# Reading a nanobody interface with a carrier domain

Target, a carrier domain-containing protein from Pseudomonadota: MTENKAIWQQTVALIEPFNKKAVPLTEETSFATGLEWDSLTVMDFVAAVEDEFDISISMNLQAEIETVGQLVAVIEKLVNEK

Starting nanobody: EVQLVESGGGLVQPGGSLTLSCAASGFTFSIAYMAWYRQAPGKKRELVAGIILPSLTDYADSVKGRFTISRDNAKNSVYLQMNSLRAEDTAVYYCAADTMVGLYSGEDLDYWGQGTLVTVSS

Predicted structure:
């Protein structure tokens, strides 16, 4: 199993408690428009991601991430830099 | 079908500047890792710069401060601004992408362009 696939599965698991509408998750799923998360939900979710992977996602980078696929790519990079 | 088409290569004098462009199609550009590699005659292909998001980039030590990678997701394009060019920057420059697997793993990327030649000579 590749590192990307494992990170994908972990990230999806973190999304599911917040996925109130049971939206099917793909790399193209947008947090704002696809999952329809408000800013508070995004903040709570980002905190959960940072704790799970033991990483820090800067505010500039958080503002640039729009989709689940982009988040997974960011996580993979930050995890591999530790 | 995935296509990566580089442009902007040419002959430039030392100290000069050049902008490379890469037009991408056939995959979801906004989630892809995009990179520029280069290969000089007799040398191994090496990473020059890579980008995931505007603030998440890497550079080879030899180009830091001189080259800037950027992307425009609306135009499905990635760019390399090359400043303060030196003779040792002479190489064929390749646009490359990884759309699913192997990000930052050190493995060869999934897709490659045909390359554009940059020659730095006085």
């Amino acid at each position: 199993m590749t590192e990307n696939k494992a990170i994908w599965q972990q990230t999806v698991a973190l999304i599911e408690p917040f996925n109130k509408k049971a939206v099917p998750l793909t790399e193209e799923t947008s947090f704002a428009t696809g999952l329809e998360w408000d800013s508070l939900t995004v903040m709570d979710f980002v905190a959960a991601v940072e704790d799970e992977f033991d990483i820090s996602i800067s505010m500039n980078l958080q503002a640039e991430i729009e989709t689940v696929g982009q988040l997974v790519a960011v996580i993979e990079k930050l995890v591999n830099e530790k | 079908e995935v296509q990566l088409v580089e442009s902007g290569g040419g002959l430039v004098q030392p100290g000069g500047s050049l902008t490379l462009s890469c037009a991408a199609s056939g995959f979801t550009f906004s989630i892809a890792y995009m990179a520029w590699y280069r290969q000089a005659p007799g040398k191994k292909r090496e990473l020059v710069a890579g980008i995931i998001l505007p603030s998440l980039t890497d550079y080879a030590d030899s180009v830091k401060g001189r080259f800037t990678i950027s992307r425009d997701n609306a135009k499905n394009s990635v760019y390399l601004q090359m400043n303060s060019l030196r003779a040792e920057d002479t190489a064929v420059y390749y646009c490359a992408a990884d759309t699913m697997v192997g990000l930052y793993s050190g493995e060869d990327l999934d897709y490659w362009g045909q390359g554009t030649l940059v020659t730095v000579s006085s």

The site spans target helices and loops. The binder's CDR2 makes most contacts, around target Leu61, Glu64 and Lys77. CDR1 meets target Glu27, Glu28 and Gln70, while CDR3 reaches target Asn4. Numbering is sequential along each chain, with no antibody scheme.

All structures and outcomes are computed, so experiments might show something different. Each trial modifies the baseline, the best design so far, and is compared with it.

## Trial 1

What does P54R do in CDR2?

Result: Predicted affinity decreases. Binder Pro54 rests against target Glu64, and the variant has no reliable pose. Arginine could complement that acid, but proline's rigidity may matter more for shaping the loop.

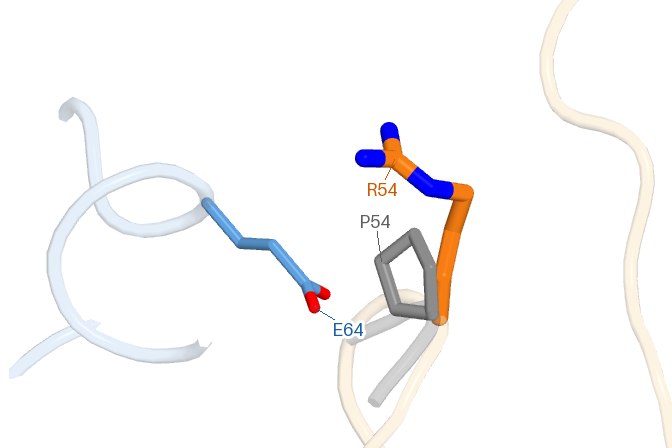
P54R beside target Glu64, with the old side chain gray, the new one orange and the target blue. Dashes in these pictures mark polar contacts in a single prediction; the discussion ignores those that don't recur across predictions.

## Trial 2

How does L53K+M100K, spanning CDR2 and CDR3, fare?

Result: It is a far poorer predicted binder. In the baseline, Leu53 lies against target Glu64 and Gln70, and Met100 makes a backbone hydrogen bond with target Asn4. The variant cannot be placed with confidence. Burying a lysine's charge could be costly, but neither replacement is tested alone.

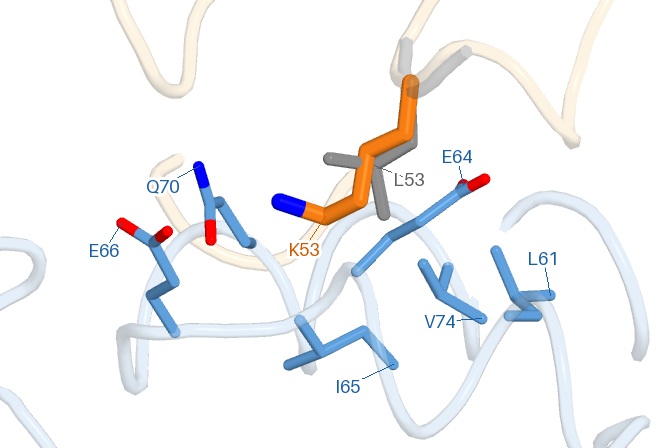
L53K laid onto the baseline pose, near target Leu61, Glu64, Ile65 and Gln70.

## Trial 3

What follows from P54K+S55V in CDR2?

Result: Predicted affinity drops sharply. Binder Ser55 makes both backbone and side-chain hydrogen bonds with target Glu64, which binder Pro54 also touches. No dependable pose emerges. Valine lacks serine's hydroxyl and lysine lacks proline's constraint, so either could contribute.

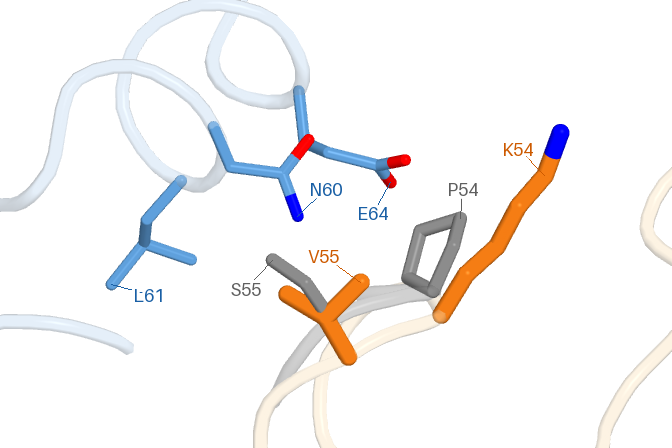
P54K+S55V with target Asn60, Leu61 and Glu64.

## Trial 4

How does I31D+S55W, in CDR1 and CDR2, compare?

Result: The pair is predicted to weaken binding greatly, and the pose is uncertain. Binder Ile31 touches target Glu27, which might repel an aspartate. Tryptophan adds bulk while removing the hydroxyl that bonds to target Glu64.

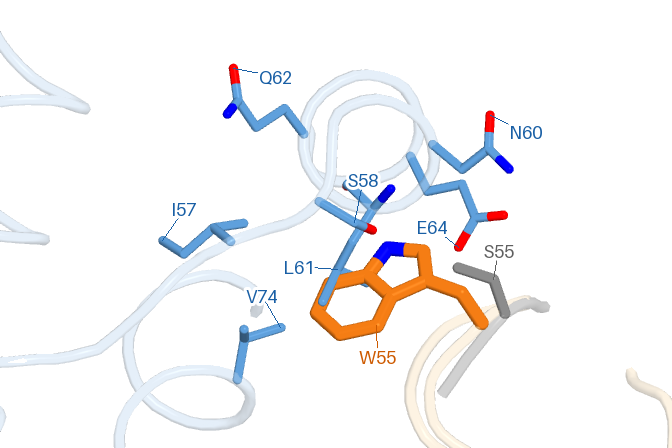
S55W laid onto the baseline pose, among target Asn60, Leu61, Gln62 and Glu64.

## Trial 5

What is the effect of L103Y in CDR3?

Result: Predicted affinity is essentially unchanged, so the baseline stays. Binder Leu103 has no lasting contact, whereas tyrosine meets target Asn4. Binder Ser55 also gains packing against target Leu61, and binder Tyr104 a backbone hydrogen bond with target Glu76. Added contacts need not make a better design.

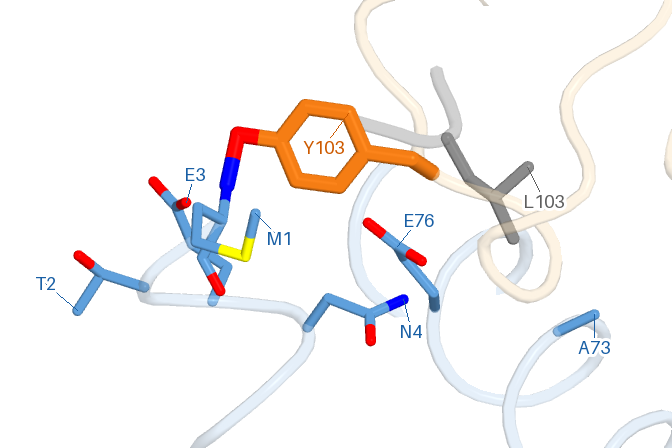
L103Y near target Asn4, Ala73 and Glu76.

## Trial 6

What about L103D at the same position?

Result: This replacement is predicted to weaken binding. Leucine has no persistent contact to lose and the variant has no trustworthy pose, so contacts give no explanation. Repulsion from nearby target Glu76 is possible, and would fit the tolerance of neutral tyrosine.

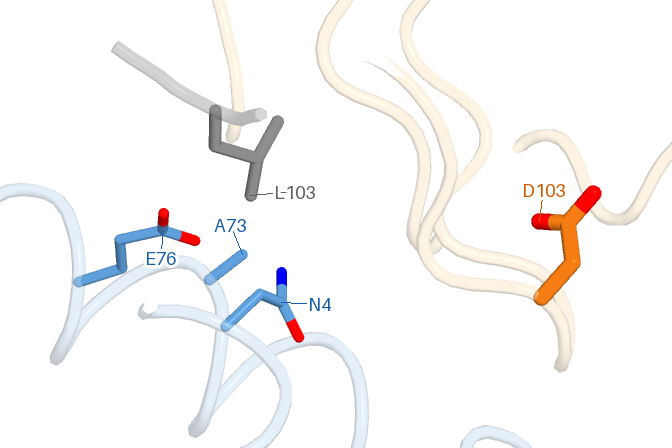
L103D laid onto the baseline pose, with target Asn4, Ala73 and Glu76.

## Trial 7

What does S55Y do on its own?

Result: Predicted affinity decreases steeply, and the binder's placement becomes unreliable. Tyrosine keeps a hydroxyl, but at the end of a large ring, probably too far out to reproduce serine's hydrogen bond with target Glu64.

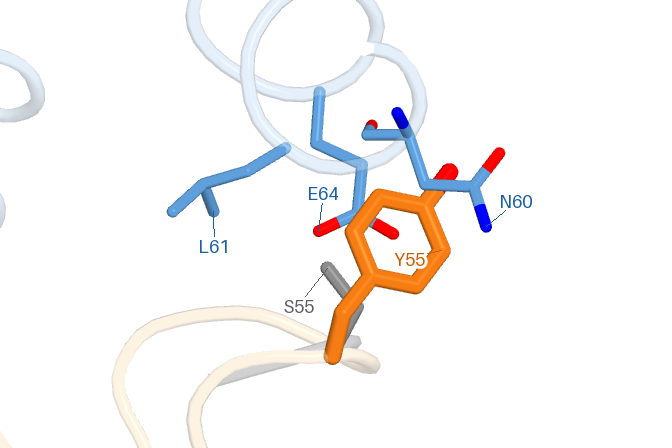
S55Y laid onto the baseline pose, beside target Asn60, Leu61 and Glu64.

## Trial 8

How does G102K in CDR3 fare?

Result: Predicted binding stays about level, and lysine is not kept. Neither residue holds a contact with the target. Elsewhere, binder Tyr104 meets target Trp8 and binder Asp58 is no longer near the like charge of target Glu81, without net benefit.

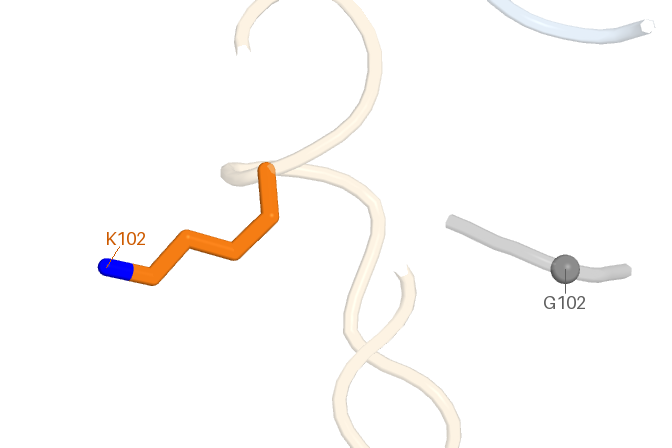
G102K with the old binder laid onto the new pose and no target residue close enough to draw.

## Trial 9

What happens with S55N+L103N?

Result: The variant is a much poorer predicted binder, with no settled pose. Asparagine can form hydrogen bonds, but its extra length may spoil the fit that binder Ser55 has with target Glu64. Binder Leu103 lacks a stable contact, though its replacement could also contribute.

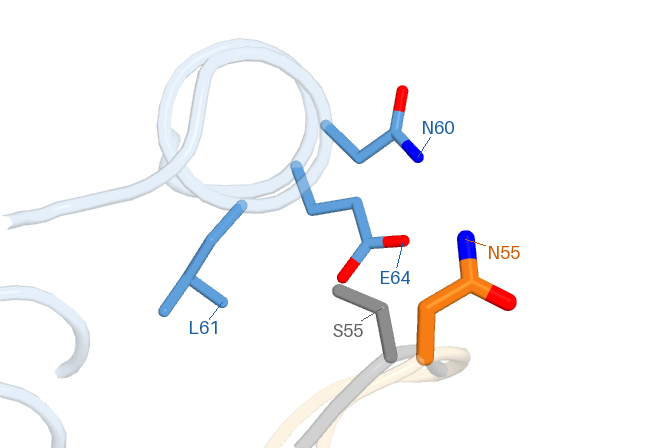
S55N laid onto the baseline pose, near target Asn60, Leu61 and Glu64.

## Trial 10

How does L56M+L103N compare?

Result: Predicted affinity falls a long way. In CDR2, Leu56 nestles against target Leu61, Val74 and Lys77. Methionine is also hydrophobic, but longer and more flexible, and may fit this patch less well. The pose is uncertain, and the effect of L103N cannot be separated.

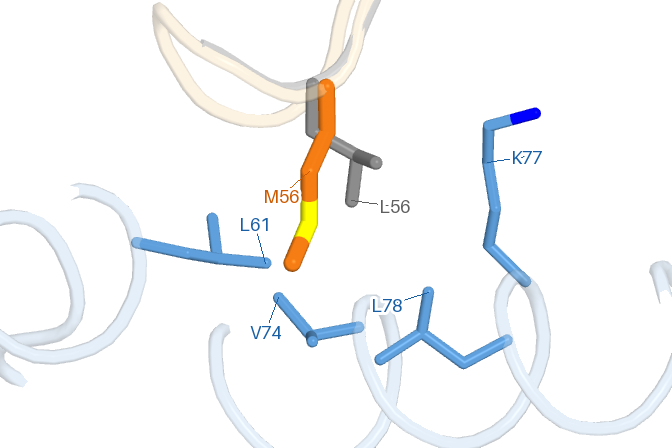
L56M laid onto the baseline pose, with target Leu61, Val74, Lys77 and Leu78.

## Trial 11

What does Y104M do in CDR3?

Result: Predicted affinity hardly moves, and the starting design remains the baseline. Binder Tyr104 only grazes target Ala73 and Lys77, so there seems little to lose. Methionine finds no regular partner, while binder Leu103 now touches target Asn4.

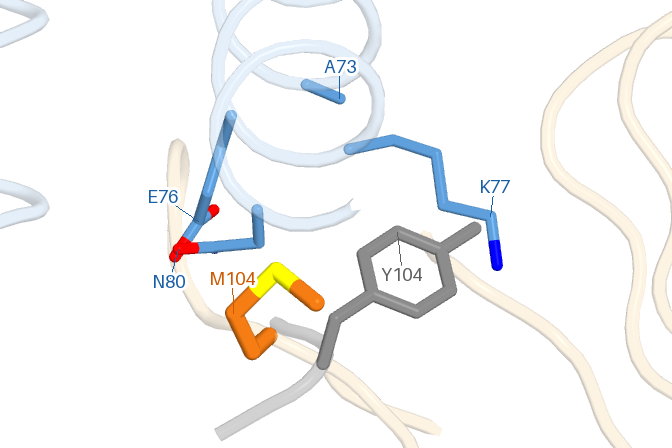
Y104M near target Ala73, Glu76, Lys77 and Asn80.

## Trial 12

What follows from Y104L+D108R in CDR3?

Result: Predicted affinity increases, and this becomes the baseline. Binder Leu104 packs against target Trp8, replacing tyrosine's marginal contacts. Binder Arg108 forms a salt bridge with target Glu76, where aspartate had no steady partner. The pose shifts, and binder Leu53 loses its contact with target Gln70. Hydrophobic packing and charge pairing could each help, but this trial cannot separate them.

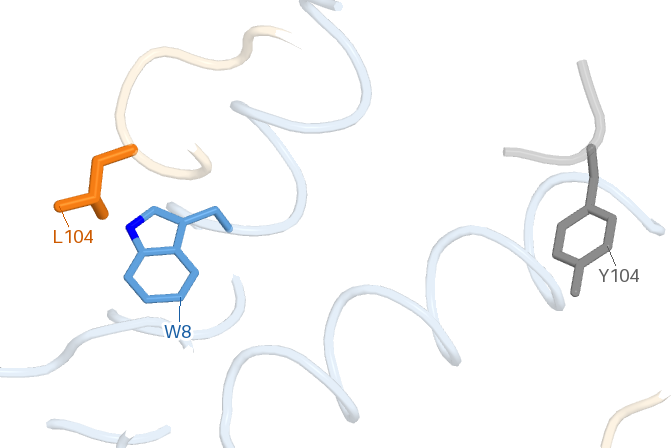
Y104L beside target Trp8, with the old binder laid onto the new pose.

## Trial 13

How does S55Y fare on this baseline?

Result: It is again predicted to weaken binding severely, leaving no credible pose. Binder Ser55 here sits against target Asn60 and Leu61 while bonding to Glu64. Even after the shift, the space appears too tight for a ring.

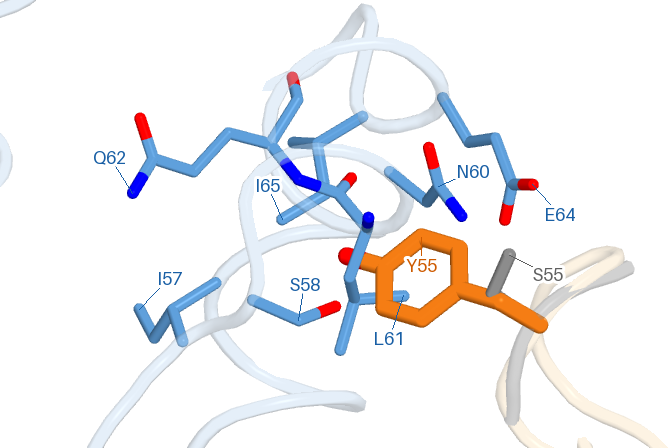
S55Y laid onto the baseline pose, among target Asn60, Leu61, Glu64 and Ile65.

## Trial 14

What is the effect of I31S in CDR1?

Result: The variant is a far better predicted binder and becomes the baseline. Binder Ile31 contacts target Glu27, Gly69 and Gln70. Serine preserves that packing and adds a hydrogen bond to target Glu27. A small, neutral donor probably suits this polar spot better than a hydrocarbon does. The aspartate in trial 4 could not normally donate that bond.

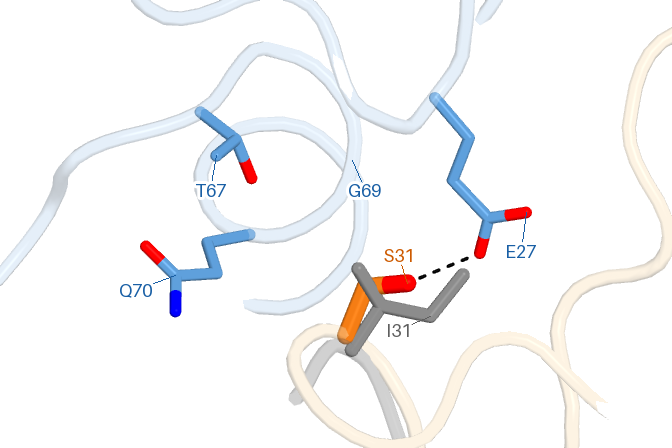
I31S with target Glu27, Thr67, Gly69 and Gln70.

## Trial 15

What happens with V101I+R108N in CDR3?

Result: Predicted binding is about the same, so the baseline is retained. Binder Ile101 just brushes target Glu27, where valine had no firm contact. Binder Asn108 gives up arginine's salt bridge with target Glu76 and its packing against target Asn4. The bridge may therefore be dispensable, unless isoleucine offsets its loss.

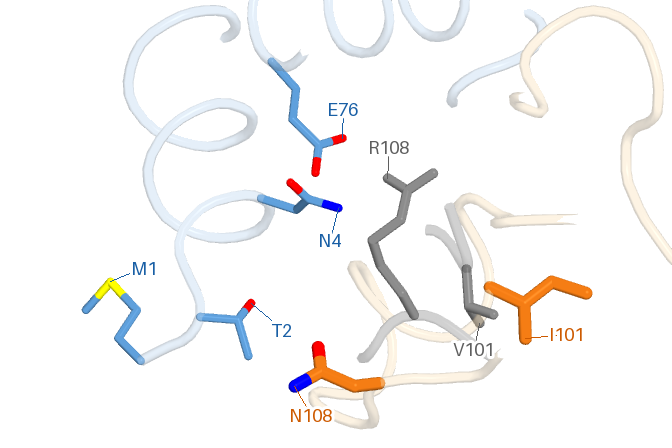
V101I+R108N with target Met1, Thr2, Asn4 and Glu76.

## Trial 16

What does L109A do in CDR3?

Result: It is predicted to strengthen binding and is carried forward. Neither leucine nor alanine steadily touches the target, so direct contacts do not explain the gain. Binder Leu104 gains packing against target Gln9, suggesting that the smaller side chain lets the loop settle differently.

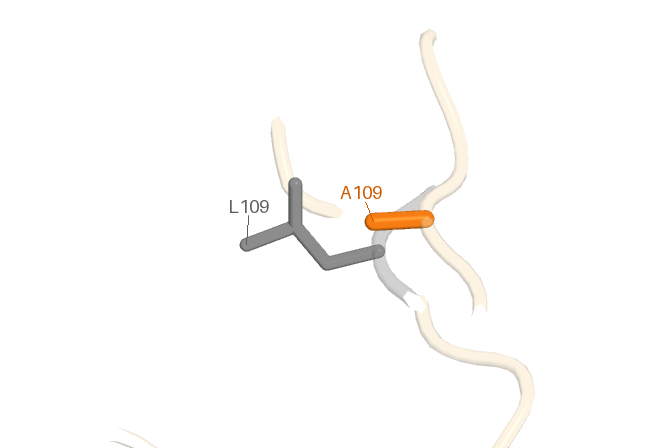
L109A, with no target residue close enough to draw.

## What the target wants from a binder

The best design carries I31S+Y104L+D108R+L109A. It is a far better predicted binder than the start, with a confidently modelled interface.

Its sequence: EVQLVESGGGLVQPGGSLTLSCAASGFTFSSAYMAWYRQAPGKKRELVAGIILPSLTDYADSVKGRFTISRDNAKNSVYLQMNSLRAEDTAVYYCAADTMVGLLSGERADYWGQGTLVTVSS

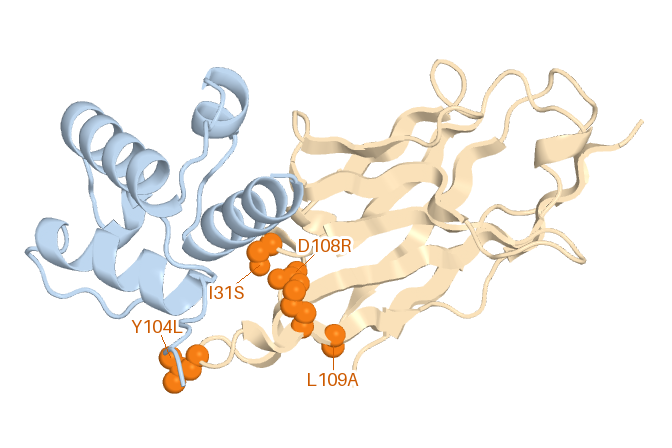
The whole final complex, with the target pale blue, the binder pale orange and side chains that differ from the start as orange spheres.

The predictions favor preserving CDR2. The clearest case is small, polar Ser55, hydrogen-bonded to target Glu64: every variant that replaces it fares far worse, though only tyrosine is tested alone. Rigid Pro54 is preferred to arginine. Binder Leu53 and Leu56 supply hydrophobic packing around target Leu61, with support from paired replacements only. Binder Ile52 packs against target Ala73 and Lys77, and binder Asp58 forms a salt bridge with that lysine, but neither is varied.

In CDR1, the predictions favor a small hydrogen-bond donor at position 31 facing target Glu27, which also bonds to binder Thr28. Binder Ser30 adds a backbone hydrogen bond with target Gln70.

CDR3 is more tolerant. In the favored design, its hydrophobic Met100, Leu103 and Leu104 meet target Val72, Trp8 and Gln9 respectively, and position 109 is small. Binder Arg108 pairs with target Glu76 but may not be essential. Across the binder, the predictions argue against enlarging residue 55, putting positive charge at 53 or 54 merely because target Glu64 is near, and placing an acid at 103 or, less certainly, at 31.